The target is a bacterial four-helix bundle protein. Its binding site spans helices and adjoining loops, combining aromatic and aliphatic side chains with polar residues and several lysines. All structures and binding outcomes described here are computed, not measured.

Target sequence: MGKKYLQLNGIGAYKTAFHLSNYVWEIVVKWDFFTKDTVGKQFIRAVDSNSANIAEGFGRYSKKDKIKFYRYSFGSMKESLDWNEKAKTRNLITREQYQHILDALNNKLPIELNSLIKFTNEKLTI

Starting design, a 66-residue minibinder: QSDNEELLEGAKERLEEYKEVKDTDKEKALQLLSNIAMLYLMLEENGADPGDYGFEEVERMVEEIQ

A model of the two together, with the target as the first chain:
């Protein structure tokens, strides 16, 4: 993809979600085919939706629509948390990997996403 | 590349696209201006120089095409 599209890496919530997607990708690609084709697909889809919803919201015209899509990222965050628990329970990730993903989803991304929503609501006057 | 450099590059690229579509696709033009506005507001919040444009110029552009 050329550089003339989606330049969102300067946005904290997007950057955190995007890095988390890549972190989970590097885990999943090492799994056997059956696990990749089942748990891996769902886990990747869920974590990729975090950044995708932010990107979708950013592309919308109105602050109301932007914020609506940013809020959808909370839904995909919850789904990602559920897959993280399943991956842990099924011994597919290490304790360190589990905690890294948990920290991003429970601590870092929610704060950054709330900040993005607040900023959009308060600052975007067009 | 720093966050502010990414924000500024993003604004410039979208401004280029805006110039291409402003006379033919009003809906897309408004979407681009809204995105550019967000990027300039973020640059200003960070204390960075938005260059020759800025949020005020975007406001005028929105008023012009509405």

At the outset, binder helix 1 lies along the target's N-terminal segment, around Gln7 and Gly10. Helix 2 covers target Phe58, Tyr61, Phe119 and Leu124, and helix 3 reaches target Ile126. Each variant is compared with the parent sequence, meaning the best design up to that point. Mutations always refer to the binder.

The L7V variant is predicted to bind far worse than the starting design. Leu7, in binder helix 1, rests against target Gly10, whereas the valine variant cannot be placed reliably on the target. Glycine leaves its backbone exposed to a neighbouring side chain, and valine may be too short to cover it, as well as being less suited to a helix.

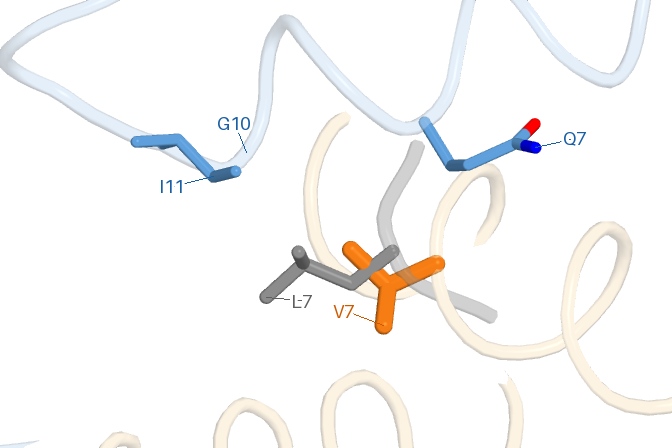
L7V is shown near target Gln7, Gly10 and Ile11, with the old side chain in gray, the new one in orange and target residues in blue. In every panel, a dashed line is a polar contact in that particular model; a bond that most other predictions lack is treated as absent in the text.

D3Y ranks lower than the parent sequence. Near the start of helix 1, binder Asp3 touches target Gly10 and forms a salt bridge with target Lys15. Tyrosine gives no dependable binding arrangement, plausibly because a bulky neutral ring cannot replace that charge pairing.

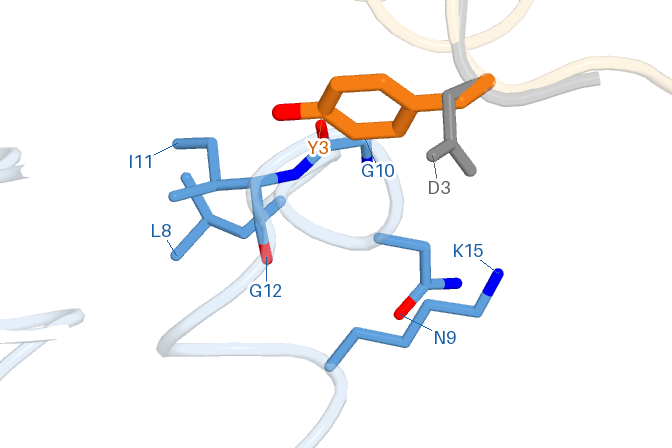
D3Y is overlaid on the earlier design's pose, near target Asn9, Gly10 and Lys15.

With Q31F+S34Y+L39W, predicted affinity is far lower. In the parent's helix 2, Gln31 only grazes the target, Ser34 lies against target Tyr61 and hydrogen-bonds to its backbone, and Leu39 meets target Phe58. The variant's placement is uncertain. Three new aromatic rings may crowd this face, although no single mutation can be blamed.

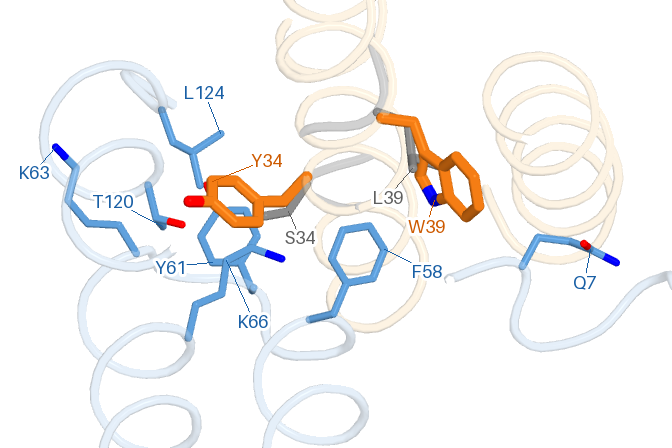
S34Y and L39W are overlaid on the earlier design's pose, near target Phe58, Tyr61 and Lys66.

L39I+L41S+M42V is expected to hurt binding severely. These helix 2 positions supply hydrophobic contacts: binder Leu39 to target Phe58, Leu41 to target Phe119, Lys123 and Leu124, and Met42 to target Ile11 and Phe119. No reliable complex emerges for the variant. Together, the reshaped and shortened side chains probably leave this surface poorly covered.

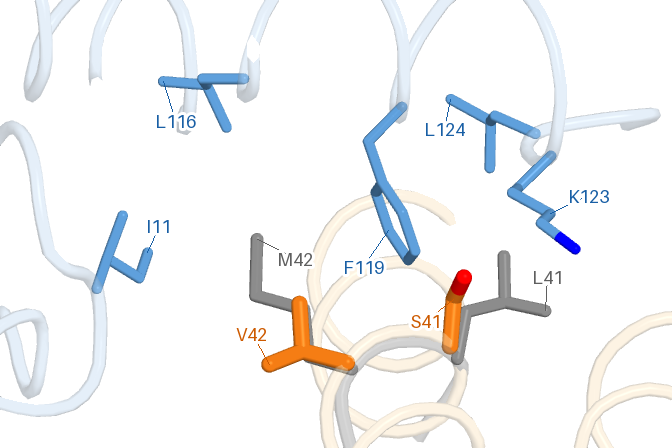
L41S and M42V are overlaid on the earlier design's pose, near target Ile11, Phe119 and Leu124.

E6M is predicted to bind far better and becomes the parent sequence. In helix 1, binder Glu6 touches only target Asn9, while methionine extends across target Gln7, Asn9 and Gly10. Its flexible, uncharged chain likely settles against this segment without the cost of partly burying a carboxylate. Farther along the helix, binder Arg14 gains contact with target Lys4, and binder Glu17 forms a salt bridge with the same lysine.

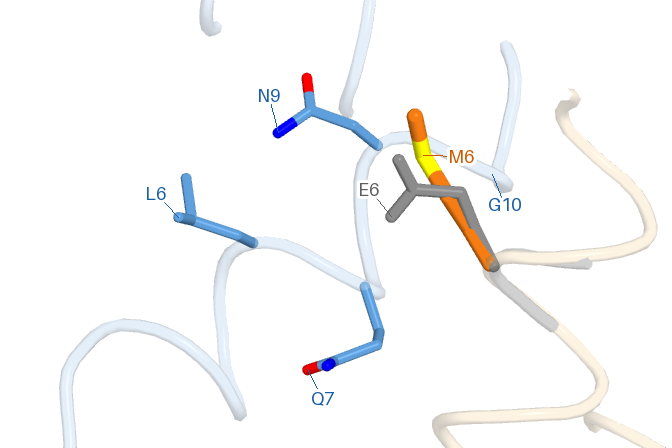
E6M is shown with target Leu6, Gln7, Asn9 and Gly10.

M42F ranks lower than this new parent. The ring in helix 2 keeps methionine's contacts with target Ile11 and Phe119 and adds target Leu116, but binder Asn35 loses touch with target Gly59. A rigid ring may shift the helix enough to outweigh the added packing.

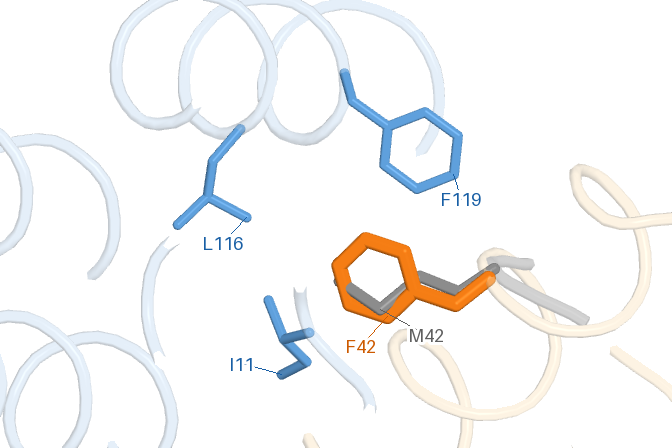
M42F is shown with target Ile11, Leu116 and Phe119.

E17A leaves predicted affinity about the same and is not kept. Alanine removes the salt bridge to target Lys4, and other helix 1 contacts rearrange: some packing is lost, while backbone-mediated hydrogen bonds to target Leu6 and Gln7 appear. Either the salt bridge contributes little or the new bonds compensate for it.

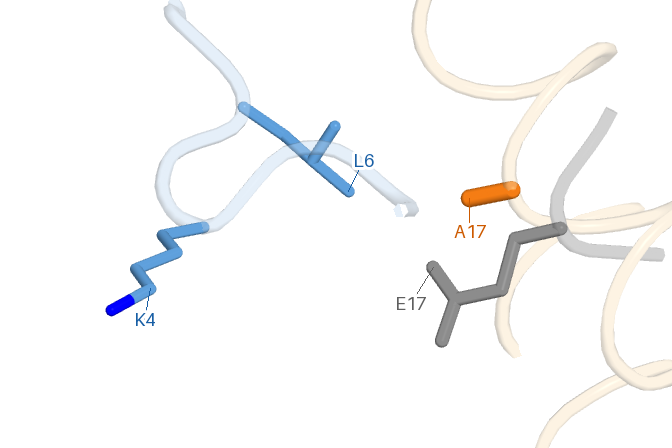
E17A is shown with target Lys4 and Leu6.

The combination A37Y+M38W+V58Y ranks far lower. In the parent, Ala37 of helix 2 touches target Ile126, which Val58 of helix 3 only brushes. Binder Met38 sits among target Phe58, Lys66, Phe119, Thr120 and Leu124. With all three positions enlarged, the binder has no well-defined placement, suggesting too little room for the added bulk.

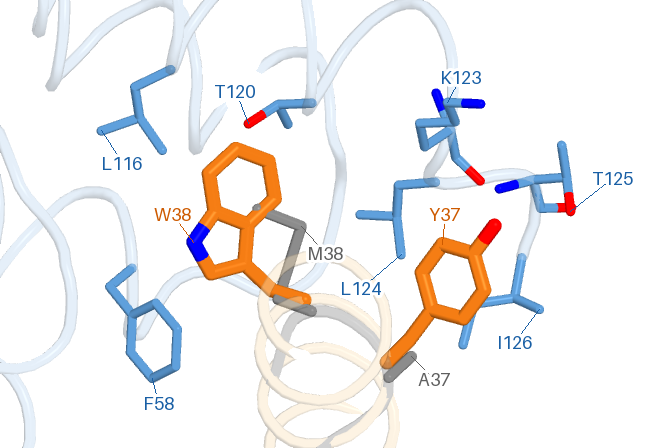
M38W and A37Y are overlaid on the earlier design's pose, near target Phe58, Leu124 and Ile126.

For E13Y+E17M+M42F, predicted binding is far worse. The binder loses the Glu13 hydrogen bond to target Gln7 and the Glu17 salt bridge to target Lys4, and neither replacement finds a stable partner. Binder Met6 and Arg14 also release target Gln7 and Lys4, respectively, while binder Phe42 again adds target Leu116. The drop exceeds that of M42F alone, so the helix 1 pair probably adds to the damage.

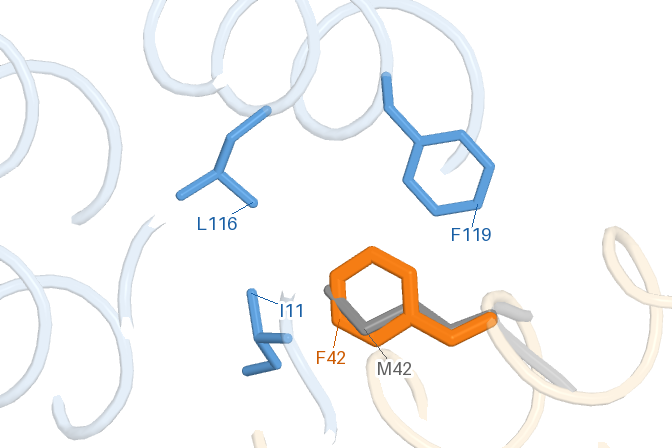
The M42F mutation of this variant is shown with target Ile11, Leu116 and Phe119.

M38W on its own sharply lowers predicted affinity. The methionine that spans target Phe58, Phe119 and their neighbours gives way to a broad, rigid indole, and the complex can no longer be modelled with confidence. This pocket appears to need a slender, adaptable side chain. M38W could account for the earlier triple variant's result, which leaves A37Y and V58Y unresolved.

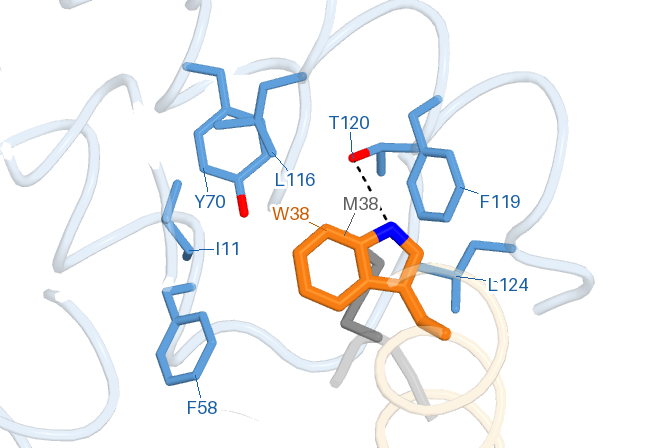
M38W is shown among target Phe58, Tyr70, Phe119, Thr120 and Leu124.

E13A+M42F+E45D is predicted to bind worse. Binder Ala13 cannot keep the side-chain hydrogen bond to target Gln7, Phe42 reaches target Leu116 as before, and Asp45 in helix 2 retains glutamate's contact with target Phe119. Because M42F alone gives a comparable decline, the other two mutations have no demonstrated cost.

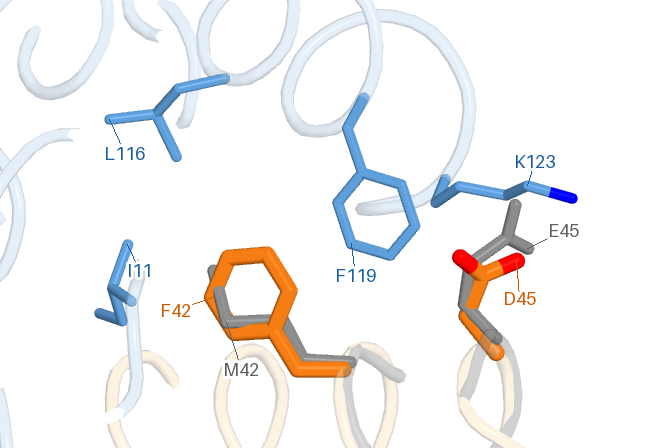
M42F and E45D are shown with target Ile11, Leu116, Phe119 and Lys123.

N35Q ranks higher and joins E6M in the parent sequence. Glutamine in helix 2 keeps asparagine's packing against target Phe58 and Gly59 but gives up the hydrogen bond to target Lys66. Target Gln7 also loses its contact with binder Met6 and its side-chain hydrogen bond with binder Glu13. The longer amide may fit more comfortably or favor the helix, but the contacts do not explain the gain.

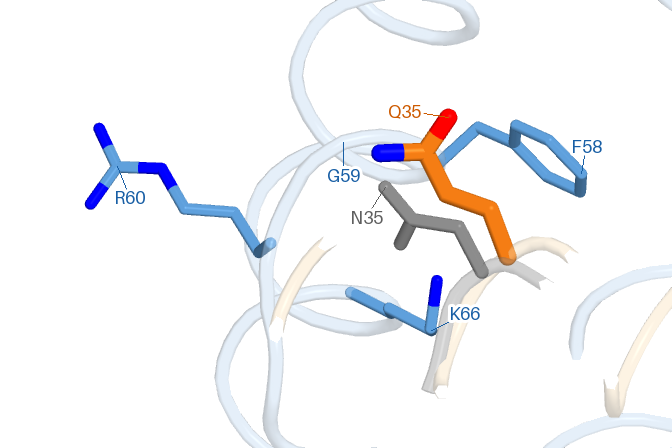
N35Q is shown with target Phe58, Gly59, Arg60 and Lys66.

Predicted affinity is far lower for E13D+M38R+E45F. In the parent, Glu13 hydrogen-bonds to the backbone of target Gln7, Met38 fills its pocket, and Glu45 touches target Phe119 while pairing with target Lys123. The variant finds no reliable position. Arginine would bring positive charge into a largely hydrophobic pocket beside target Lys66, and phenylalanine cannot form the salt bridge, but these possible costs are not separated.

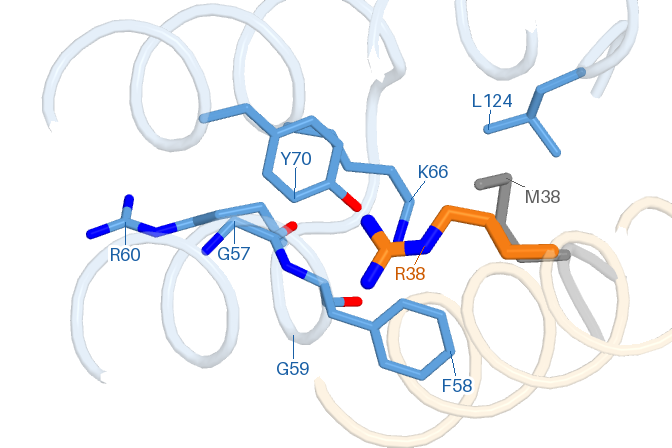
M38R is overlaid on the earlier design's pose, near target Phe58, Lys66, Tyr70 and Leu124.

L8K+Q31E+E59K is expected to help binding, and all three mutations are carried forward. In helix 3, binder Glu59 hardly reaches the target, whereas Lys59 hydrogen-bonds to the backbone and side chain of target Thr125 and lies against target Ile126. Binder Phe55 also gains contact with that threonine, and binder Met6 and Glu13 recover their earlier interactions with target Gln7. Binder position 8 makes no lasting contact before or after, and position 31 stays at the rim. Lysine's reach toward the target's C-terminus is the most visible explanation, though no variant isolates it.

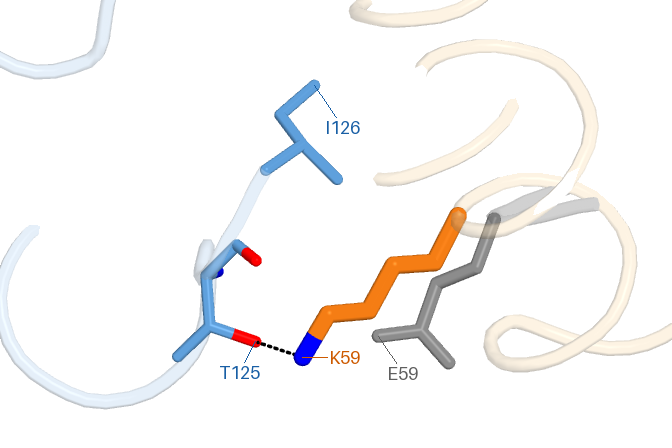
E59K is shown with target Thr125 and Ile126.

The E31V variant ranks far lower than the updated parent. Both side chains only skim target Gly59 and Tyr61, so local contacts do not account for the drop. The losses appear in helix 1, where binder Asp3 leaves target Gly10 and binder Met6 leaves target Gln7 and Gly10. Valine's branching may disturb helix 2 and its neighbour, and removing an acid near a lysine-rich site may also matter.

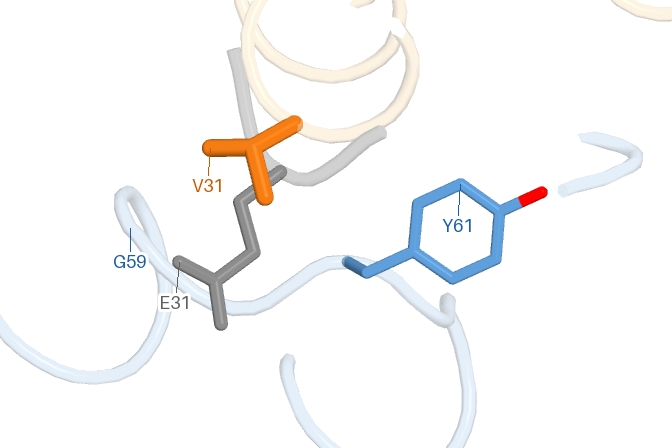
E31V is shown with target Gly59 and Tyr61.

M6E+E31Q+Q35N, which restores three starting residues, is predicted to bind worse. Binder Glu6 keeps contact with target Asn9 and makes a backbone hydrogen bond to target Gln7, but lacks methionine's broader packing. Binder Gln31 remains peripheral, and Asn35 regains its bond to target Lys66. Helix 1 acquires bonds to the target backbone while losing other contacts with target Gln7 and Gly10. The result agrees with the earlier gains from E6M and N35Q, and suggests that added hydrogen bonds need not repay lost packing.

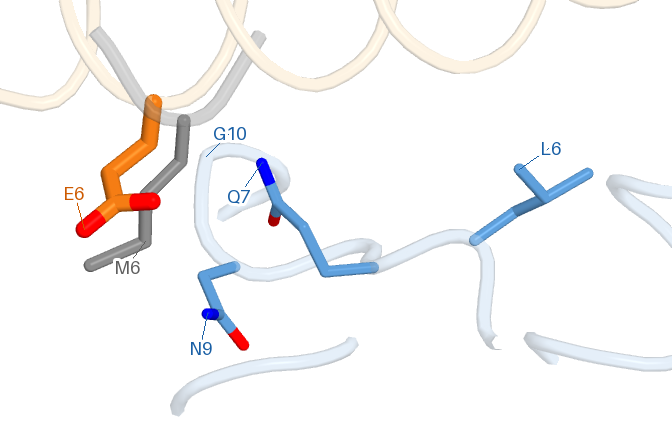
M6E is shown with target Leu6, Gln7, Asn9 and Gly10.

M42Q lowers predicted affinity. Glutamine resembles methionine in length, yet it loses contact with target Ile11 and scarcely meets target Phe119. The salt bridge from binder Glu45 to target Lys123 also disappears. A polar amide seems poorly matched to this hydrophobic patch, and a new hydrogen bond from binder Gln35 to the backbone of target Gly59 does not make up the difference.

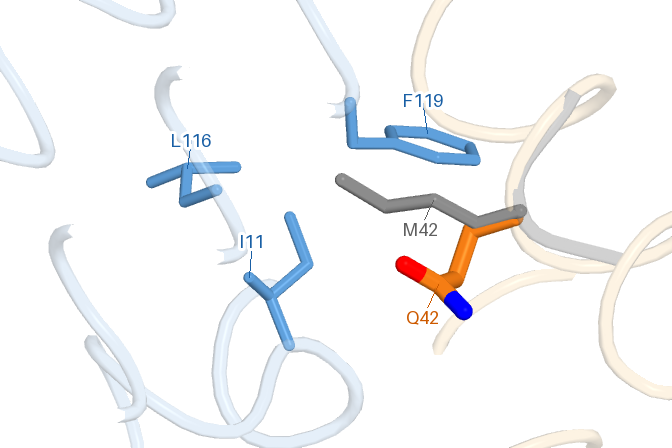
M42Q is shown with target Ile11, Leu116 and Phe119.

The best design overall carries E6M+L8K+Q31E+N35Q+E59K. It is predicted to bind far better than the starting design, and its interface is modelled with confidence.

Final sequence: QSDNEMLKEGAKERLEEYKEVKDTDKEKALELLSQIAMLYLMLEENGADPGDYGFEEVKRMVEEIQ

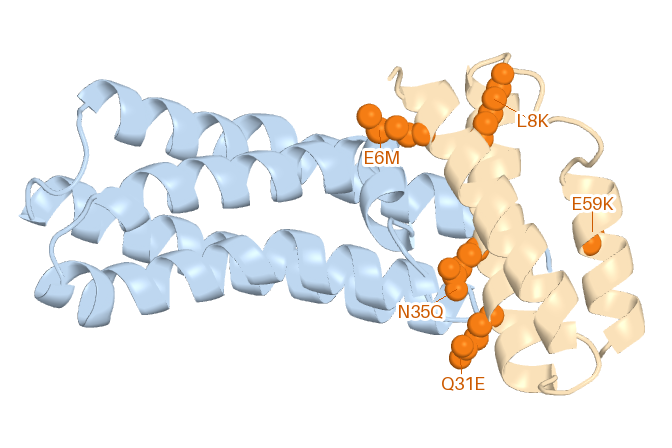
The whole final complex is shown with the target in pale blue, the binder in pale orange and side chains that differ from the start as orange spheres.

For this target, the predictions favor a helix 2 face of aliphatic, adaptable side chains. Binder Met38 fits between target Phe58 and Phe119, Met42 covers target Ile11 and Phe119, and binder Leu39 and Leu41 complete the patch, although these leucines are changed only in combinations. At the edge of this face, glutamine is preferred to asparagine at binder position 35, and glutamate is strongly preferred to valine at position 31.

On helix 1, the predictions favor binder Met6 and Leu7 over the surface around target Gly10, with binder Asp3 paired to target Lys15. The salt bridge from binder Glu17 appears dispensable. On helix 3, binder Lys59 reaching target Thr125 is favored as part of a set with Lys8 and Glu31. The changes to avoid are aromatic rings at binder positions 3, 38 and 42, a polar amide at 42, and valine at 7 or 31. Across the site, predicted affinity seems to depend more on a close fit than on added bulk or additional hydrogen bonds.